Client: The site on this antitoxin Xre/MbcA/ParS-like toxin-binding domain-containing protein from Gammaproteobacteria mixes leucines and aromatic rings with polar and charged groups. How does an 82-residue minibinder cover the oily parts while accommodating the rest?

The target is: MRTTSEKTVKQRMILAKAVLAAAERLGLTQDQLALILSIDSVKTLTSLELDPTSKQGELALTLIRITISLDALTGGDTAWMQHFMKLPNKLTADIPMEQIQNTQGLATILQFVEGLQAKL

The starting binder is: SIDEELAAAIRKVAFLILAVNPDTEQEFGRDLKRSARELRRLAKKSDDPELRARSRRLVAIAASFDDPDAFKRARQEFEESL

Here is the predicted structure of the unmutated complex.
């Protein structure tokens, strides 16, 4: 019988691994990921502890959702996913990679990609 | 299936058309042209007239990329049809 503590540790590990994979798919540097998650260093994630209910965990979940939507929109084309992140977005007149460096911009990009996925 | 692959290719080309800035982004233009060629190739294999028609429309929009004003007009019409 698993305890609540064991389940919580597994959830934190799964989230940390997932957000690291998402960052790699999007072409984010470690410094960029740390800024997005509001953590001092990606080494926090290599300890495999990221609480899904924390502010940092919510930011990680948002980044993962963006990645899932871009994967669906691009048919898994990693080069296109990374191009989208680096180049100006027509609708926002700004660069998604730069926009996601703060909470408001992260939410804006999520809304854009999930909204487009629903229409296409 | 061919129709599932075609639907995914349609989605990808549509996304590229909507995201690209034709005034500044030659690298997007190359990605768009490559993806439109693949879309055209897949559409020839499909018997679904609706998917083929959607494919022809997107291929035509992609082909206008080098004329930014024409591209922007065609894209706007496409956006309005969503």
């Amino acid at each position: 019988m698993r305890t609540t503590s064991e389940k919580t540790v597994k959830q934190r590990m799964i989230l940390a691994k997932a957000v690291l994979a998402a960052a790699e798919r999007l072409g984010l540097t470690q410094d960029q990921l740390a800024l997005i998650l509001s953590i001092d260093s990606v080494k926090t994630l290599t300890s495999l502890e990221l609480d899904p209910t924390s502010k940092q965990g919510e930011l990680a979940l948002t980044l993962i959702r963006i990645t899932i939507s871009l994967d669906a929109l691009t048919g898994g084309d990693t080069a296109w996913m990374q191009h989208f992140m680096k180049l100006p977005n027509k609708l926002t007149a700004d660069i998604p990679m730069e926009q996601i460096q703060n909470t408001q911009g992260l939410a804006t990009i999520l809304q854009f990609v999930e909204g487009l996925q629903a229409k296409l | 299936s061919i129709d599932e692959e075609l639907a995914a290719a349609i989605r990808k080309v549509a996304f590229l058309i909507l995201a690209v800035n034709p005034d500044t982004e030659q690298e997007f233009g190359r990605d768009l042209k490559r993806s439109a060629r693949e879309l055209r190739r897949l559409a020839k294999k499909s018997d679904d007239p609706e998917l083929r028609a959607r494919s022809r429309r997107l291929v035509a929009i992609a082909a206008s990329f080098d004329d930014p004003d024409a591209f922007k007009r065609a894209r706007q019409e496409f956006e309005e049809s969503l």

Consultant: We can compare each variant with the incumbent, the best design so far. All structures and binding outcomes here are computed, with no experiment behind them.

Client: What about histidine in place of Lys12, with glutamine in place of Glu79?

Consultant: Predicted binding is greatly reduced. The binder loses two salt bridges, from helix 1 to target Asp77 and from helix 4 to target Lys90, and its pose shifts. Lost charge pairing is a plausible cause, but this step cannot separate the mutations.

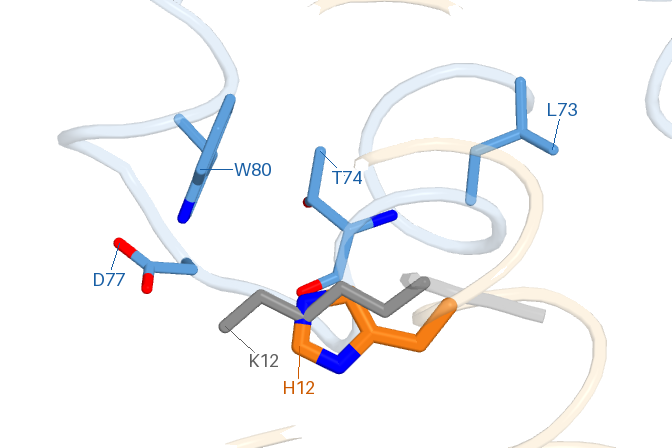
Histidine (orange) in place of binder Lys12 (gray), with target Thr74, Asp77 and Trp80 (blue). Each close-up shows one of several predicted models, with close polar atoms joined by dashes; only those that persist from model to model count as bonds in the text.

Client: And lysine in place of Arg75?

Consultant: Predicted binding is unchanged. This helix 4 arginine lies against target Lys90, whereas lysine finds no lasting partner. Losing that packing may offset relief from like-charge repulsion.

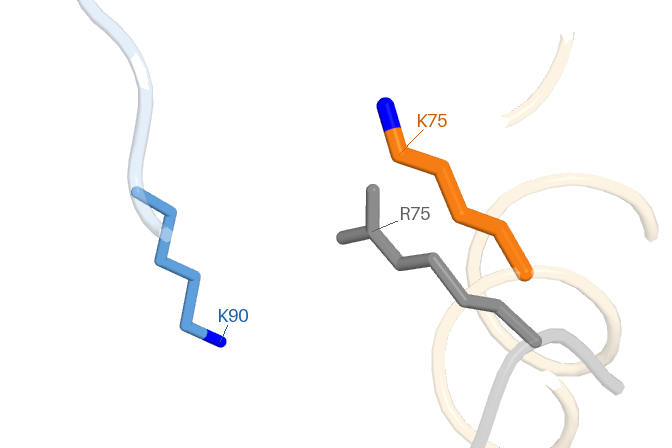
Lysine in place of binder Arg75, with target Lys90.

Client: Glutamate in place of Arg11, together with histidine in place of Lys12?

Consultant: The pair greatly reduces predicted binding. Glutamate still meets target Leu73 and Leu120, but histidine gives up the bridge to target Asp77, and binder Glu79 loses its bridge too. Removing positive charge near an aspartate may hurt, though histidine's own share is unresolved.

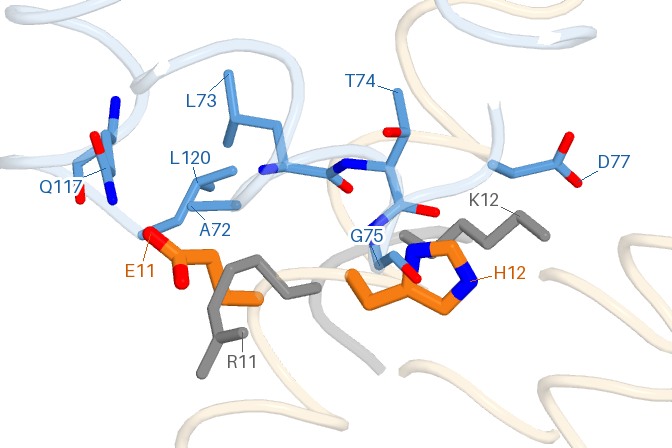
Glutamate and histidine in place of binder Arg11 and Lys12, with target Leu73, Thr74, Asp77 and Leu120.

Client: Glutamine in place of Leu16, and phenylalanine in place of Glu25?

Consultant: Predicted binding is improved, and both mutations enter the incumbent. Glutamine stays against target Trp80, while the loop phenylalanine rests on target Leu87, which glutamate only grazes. Binder Leu18 also reaches target Leu116. Extra nonpolar contact may help, but neither mutation earns sole credit.

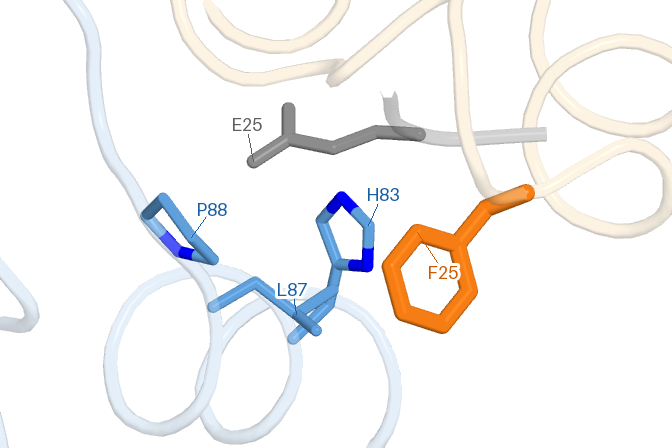
Phenylalanine in place of binder Glu25, with target His83, Leu87 and Pro88.

Client: Leucine in place of Ala14, plus valine in place of Phe25?

Consultant: This step reduces predicted binding. Leucine meets target Leu120 just as alanine does, valine hardly reaches target Leu87, and binder Leu82 leaves target Leu120. Either mutation could be responsible.

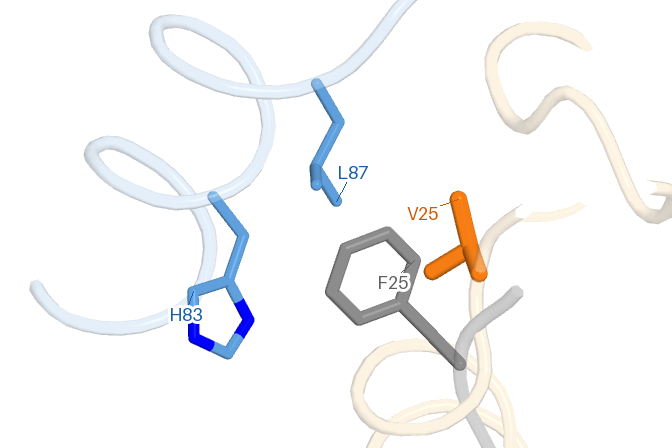
Valine in place of binder Phe25, with target His83 and Leu87.

Client: What does methionine in place of Ala19 do?

Consultant: It improves predicted binding and is carried forward. The helix 1 alanine scarcely reaches the target. Methionine contacts target Trp80, Phe84 and Phe112, and its backbone hydrogen-bonds to target His83. A long, flexible nonpolar chain probably fills space among those rings, outweighing the loss of binder Lys12's salt bridge.

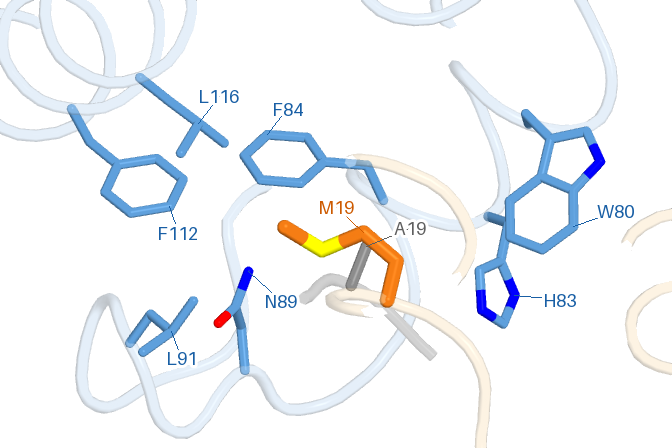
Methionine in place of binder Ala19, with target Trp80, His83, Phe84 and Phe112.

Client: Glutamine in place of both Met19 and Glu79?

Consultant: Predicted binding holds steady. Binder Gln19 keeps only Phe84 of those three target rings but hydrogen-bonds to target Asn89, while binder Gln79 settles against target Leu91. The new contacts may repay the lost packing. The incumbent stays.

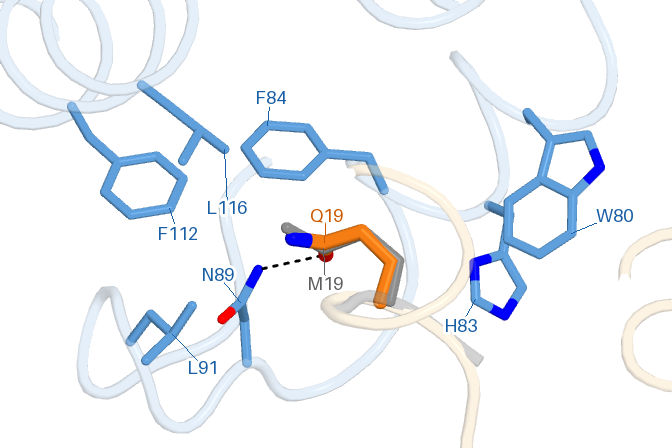
Glutamine in place of binder Met19, with target Phe84, Asn89 and Phe112.

Client: Glutamine in place of Phe15?

Consultant: Predicted binding is sharply reduced. From helix 1, the phenylalanine touches target Leu70, Leu73, Thr74, Phe84 and Leu116. With glutamine, the binder cannot be placed reliably. An amide presumably suits this oily hollow poorly, since burying it costs hydrogen bonds to water.

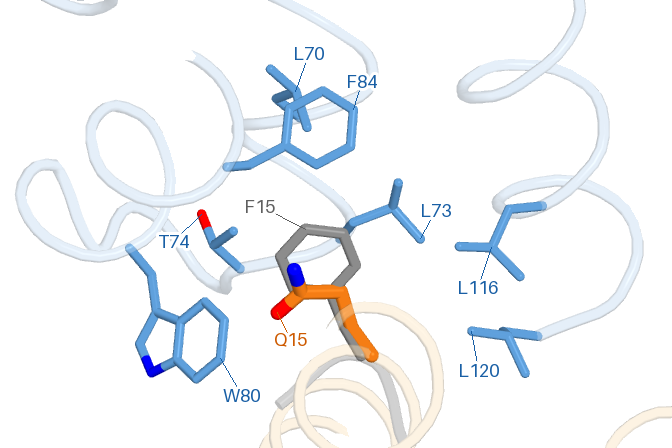
Glutamine in place of binder Phe15, with target Leu70, Leu73, Phe84 and Leu116.

Client: Lysine in place of Ala14, with valine in place of Phe15?

Consultant: Together they reduce predicted binding. Valine retains only target Leu73 among the ring's partners. Lysine hydrogen-bonds to the target backbone at Leu116 and Lys119, but the gains apparently cannot make up for an underfilled hollow and contacts lost elsewhere.

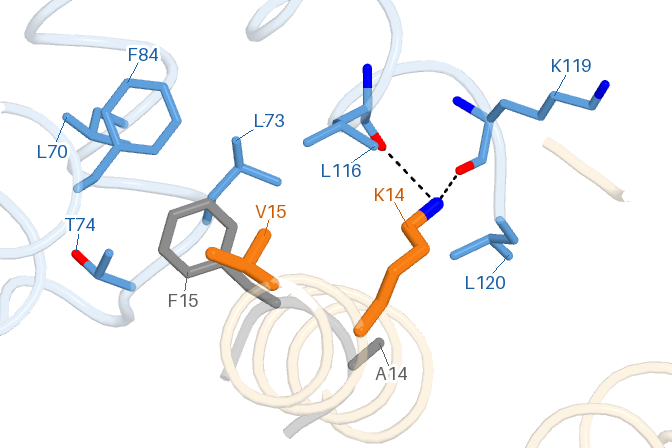
Lysine and valine in place of binder Ala14 and Phe15, with target Leu73, Leu116 and Lys119.

Client: How about histidine in place of Phe28?

Consultant: Predicted binding stays level. The helix 2 phenylalanine covers target Ala79, Trp80 and His83. Histidine keeps the tryptophan contact and hydrogen-bonds to His83, so a more polar ring seems acceptable here.

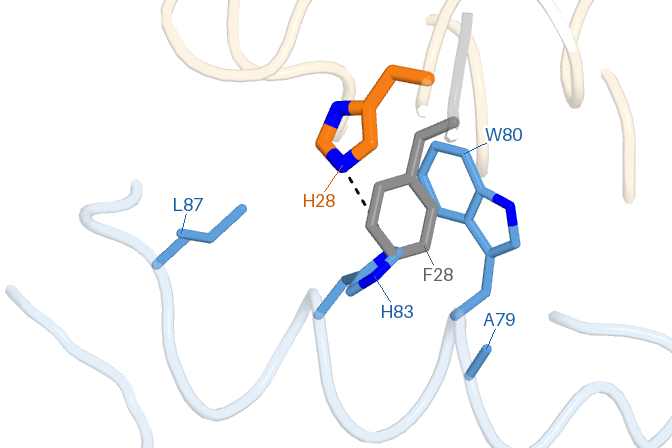
Histidine in place of binder Phe28, with target Ala79, Trp80 and His83.

Client: Aspartate in place of Arg54?

Consultant: That leaves predicted binding unchanged. The helix 3 arginine only brushes target Leu120, and aspartate makes no persistent contact, so reversing the charge probably disturbs little.

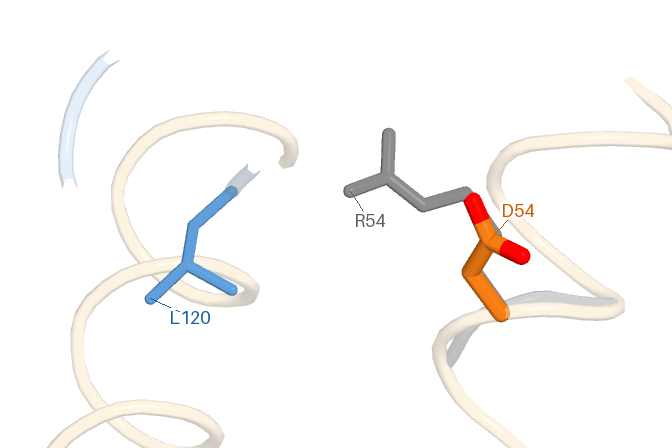
Aspartate in place of binder Arg54, with target Leu120.

Client: Valine in place of Gln16, and serine in place of Gln26?

Consultant: Predicted binding is much the same. Valine keeps the contact with target Trp80, and serine, in helix 2, gives up only a glancing touch on target His83. Binder Lys12 regains its salt bridge while binder Met19 and Asp31 lose hydrogen bonds, perhaps an even trade.

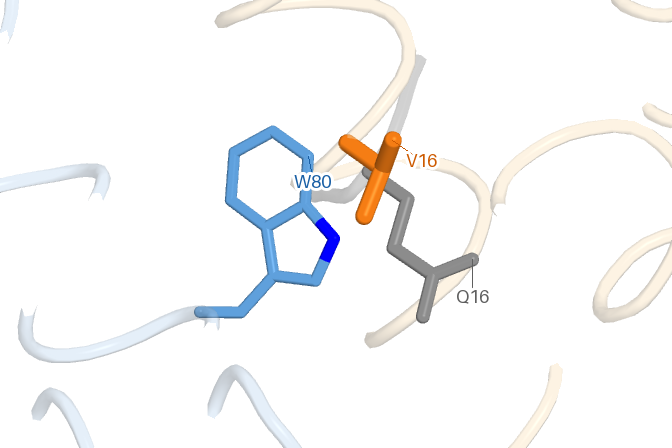
Valine in place of binder Gln16, with target Trp80.

Client: And phenylalanine in place of Gln16?

Consultant: Here predicted binding is reduced. Both side chains lie against target Trp80. Binder Met19 loses its backbone hydrogen bond, but that also happens in the previous step without penalty, so the contacts do not explain the result. The ring may simply be too bulky.

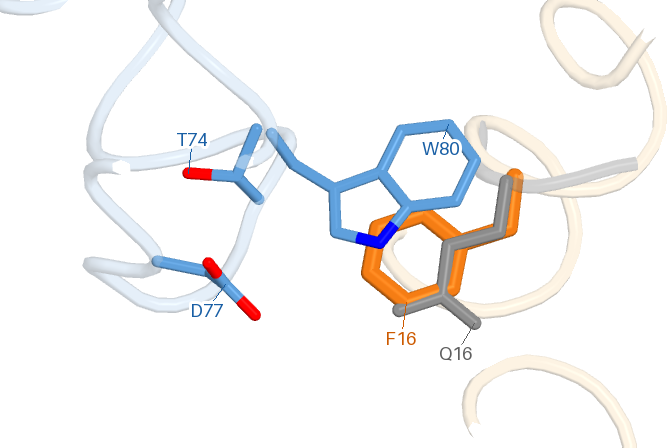
Phenylalanine in place of binder Gln16, with target Thr74, Asp77 and Trp80.

Client: Glutamine in place of Phe15, alongside methionine in place of Phe28?

Consultant: Predicted binding is greatly reduced. Both rings that cover the target's nonpolar surface are gone, and no trustworthy bound arrangement emerges. Binder Gln15 does this alone, so the step says little about methionine.

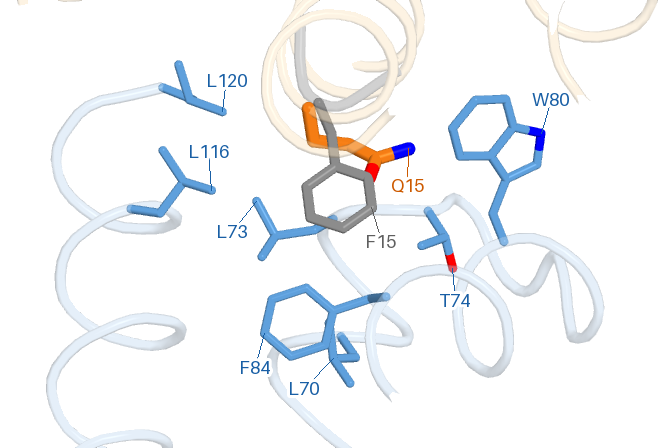
Glutamine in place of binder Phe15, with target Leu70, Leu73, Trp80 and Phe84.

Client: Glutamate in place of Phe25?

Consultant: Predicted binding is improved, so this starting residue returns in the new incumbent. By now the loop phenylalanine has no stable target contact, whereas glutamate lies against target His83 and hydrogen-bonds to it. Binder Phe78 also gains target Leu120. A partnered polar group probably serves better than an idle ring, even though binder Met19 loses its backbone bond.

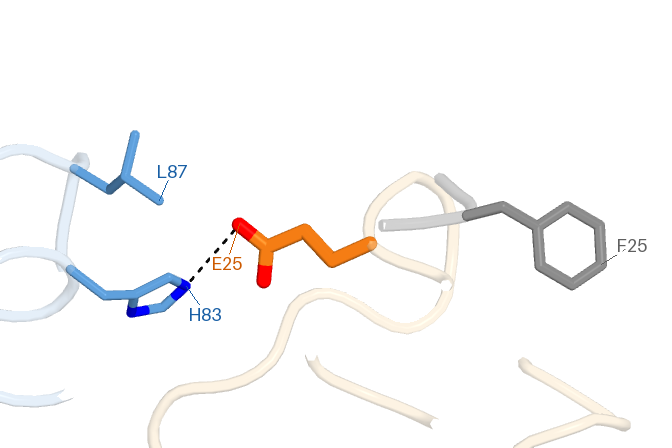
Glutamate in place of binder Phe25, with target His83 and Leu87.

Client: Phenylalanine in place of Arg54?

Consultant: There is no real change in predicted binding. In this incumbent the arginine hydrogen-bonds to the backbone of target Leu120. Phenylalanine finds no partner, and binder Leu18, Phe78 and Leu82 leave that leucine. A salt bridge from binder Glu79 to target Lys90 may compensate.

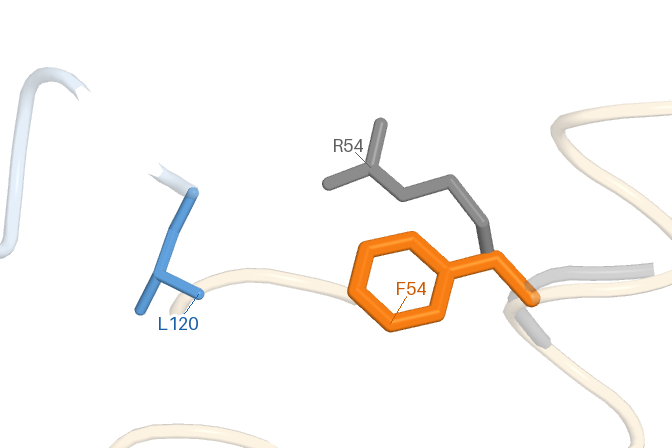
Phenylalanine in place of binder Arg54, with target Leu120.

Client: Tyrosine in place of Met19?

Consultant: Predicted binding is unchanged, and methionine stays. Tyrosine keeps target Phe84 and exchanges target Phe112 for packing and a hydrogen bond with target Asn89. This spot seems to accept either nonpolar or partly polar contact.

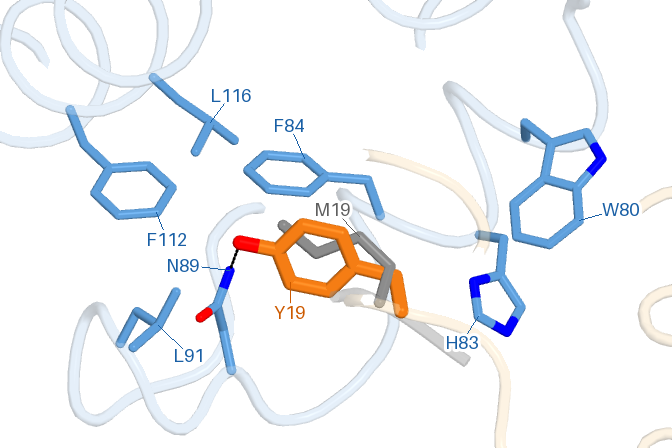
Tyrosine in place of binder Met19, with target Phe84, Asn89 and Phe112.

Client: Which design ranks highest overall?

Consultant: This one: SIDEELAAAIRKVAFQILMVNPDTEQEFGRDLKRSARELRRLAKKSDDPELRARSRRLVAIAASFDDPDAFKRARQEFEESL

Relative to the start, it carries glutamine in place of Leu16 and methionine in place of Ala19. Its predicted binding is greatly improved, and its interface is modelled with confidence.

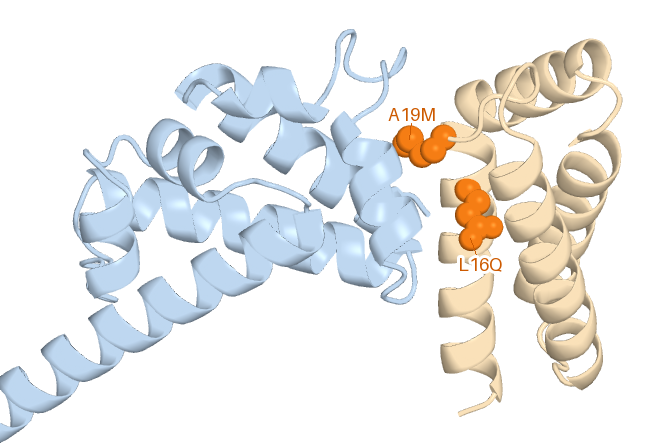
The final complex, with the target pale blue, the binder pale orange and side chains that differ from the start as orange spheres.

Client: So what does this target want from a binder?

Consultant: The predictions favor a largely nonpolar face on helix 1. Binder Phe15 supplies a large ring among target Leu70, Leu73, Phe84 and Leu116, while binder Ala14 and Leu18 cover target Leu120. Binder position 19 does best with enough length to reach target Phe84: methionine beats alanine, and tyrosine is comparable, as is glutamine in a paired change.

Around that core, the predictions favor binder Glu25 beside target His83 and accept either phenylalanine or histidine at binder position 28. Keeping binder Lys12 looks prudent, since both variants with histidine there fare badly, although each carries another mutation and the best design lacks the salt bridge. Binder positions 54 and 75 tolerate the changes tried. The things to avoid in the binder are a polar or, probably, small side chain at 15, a bulky ring at 16, and one as short as alanine at 19.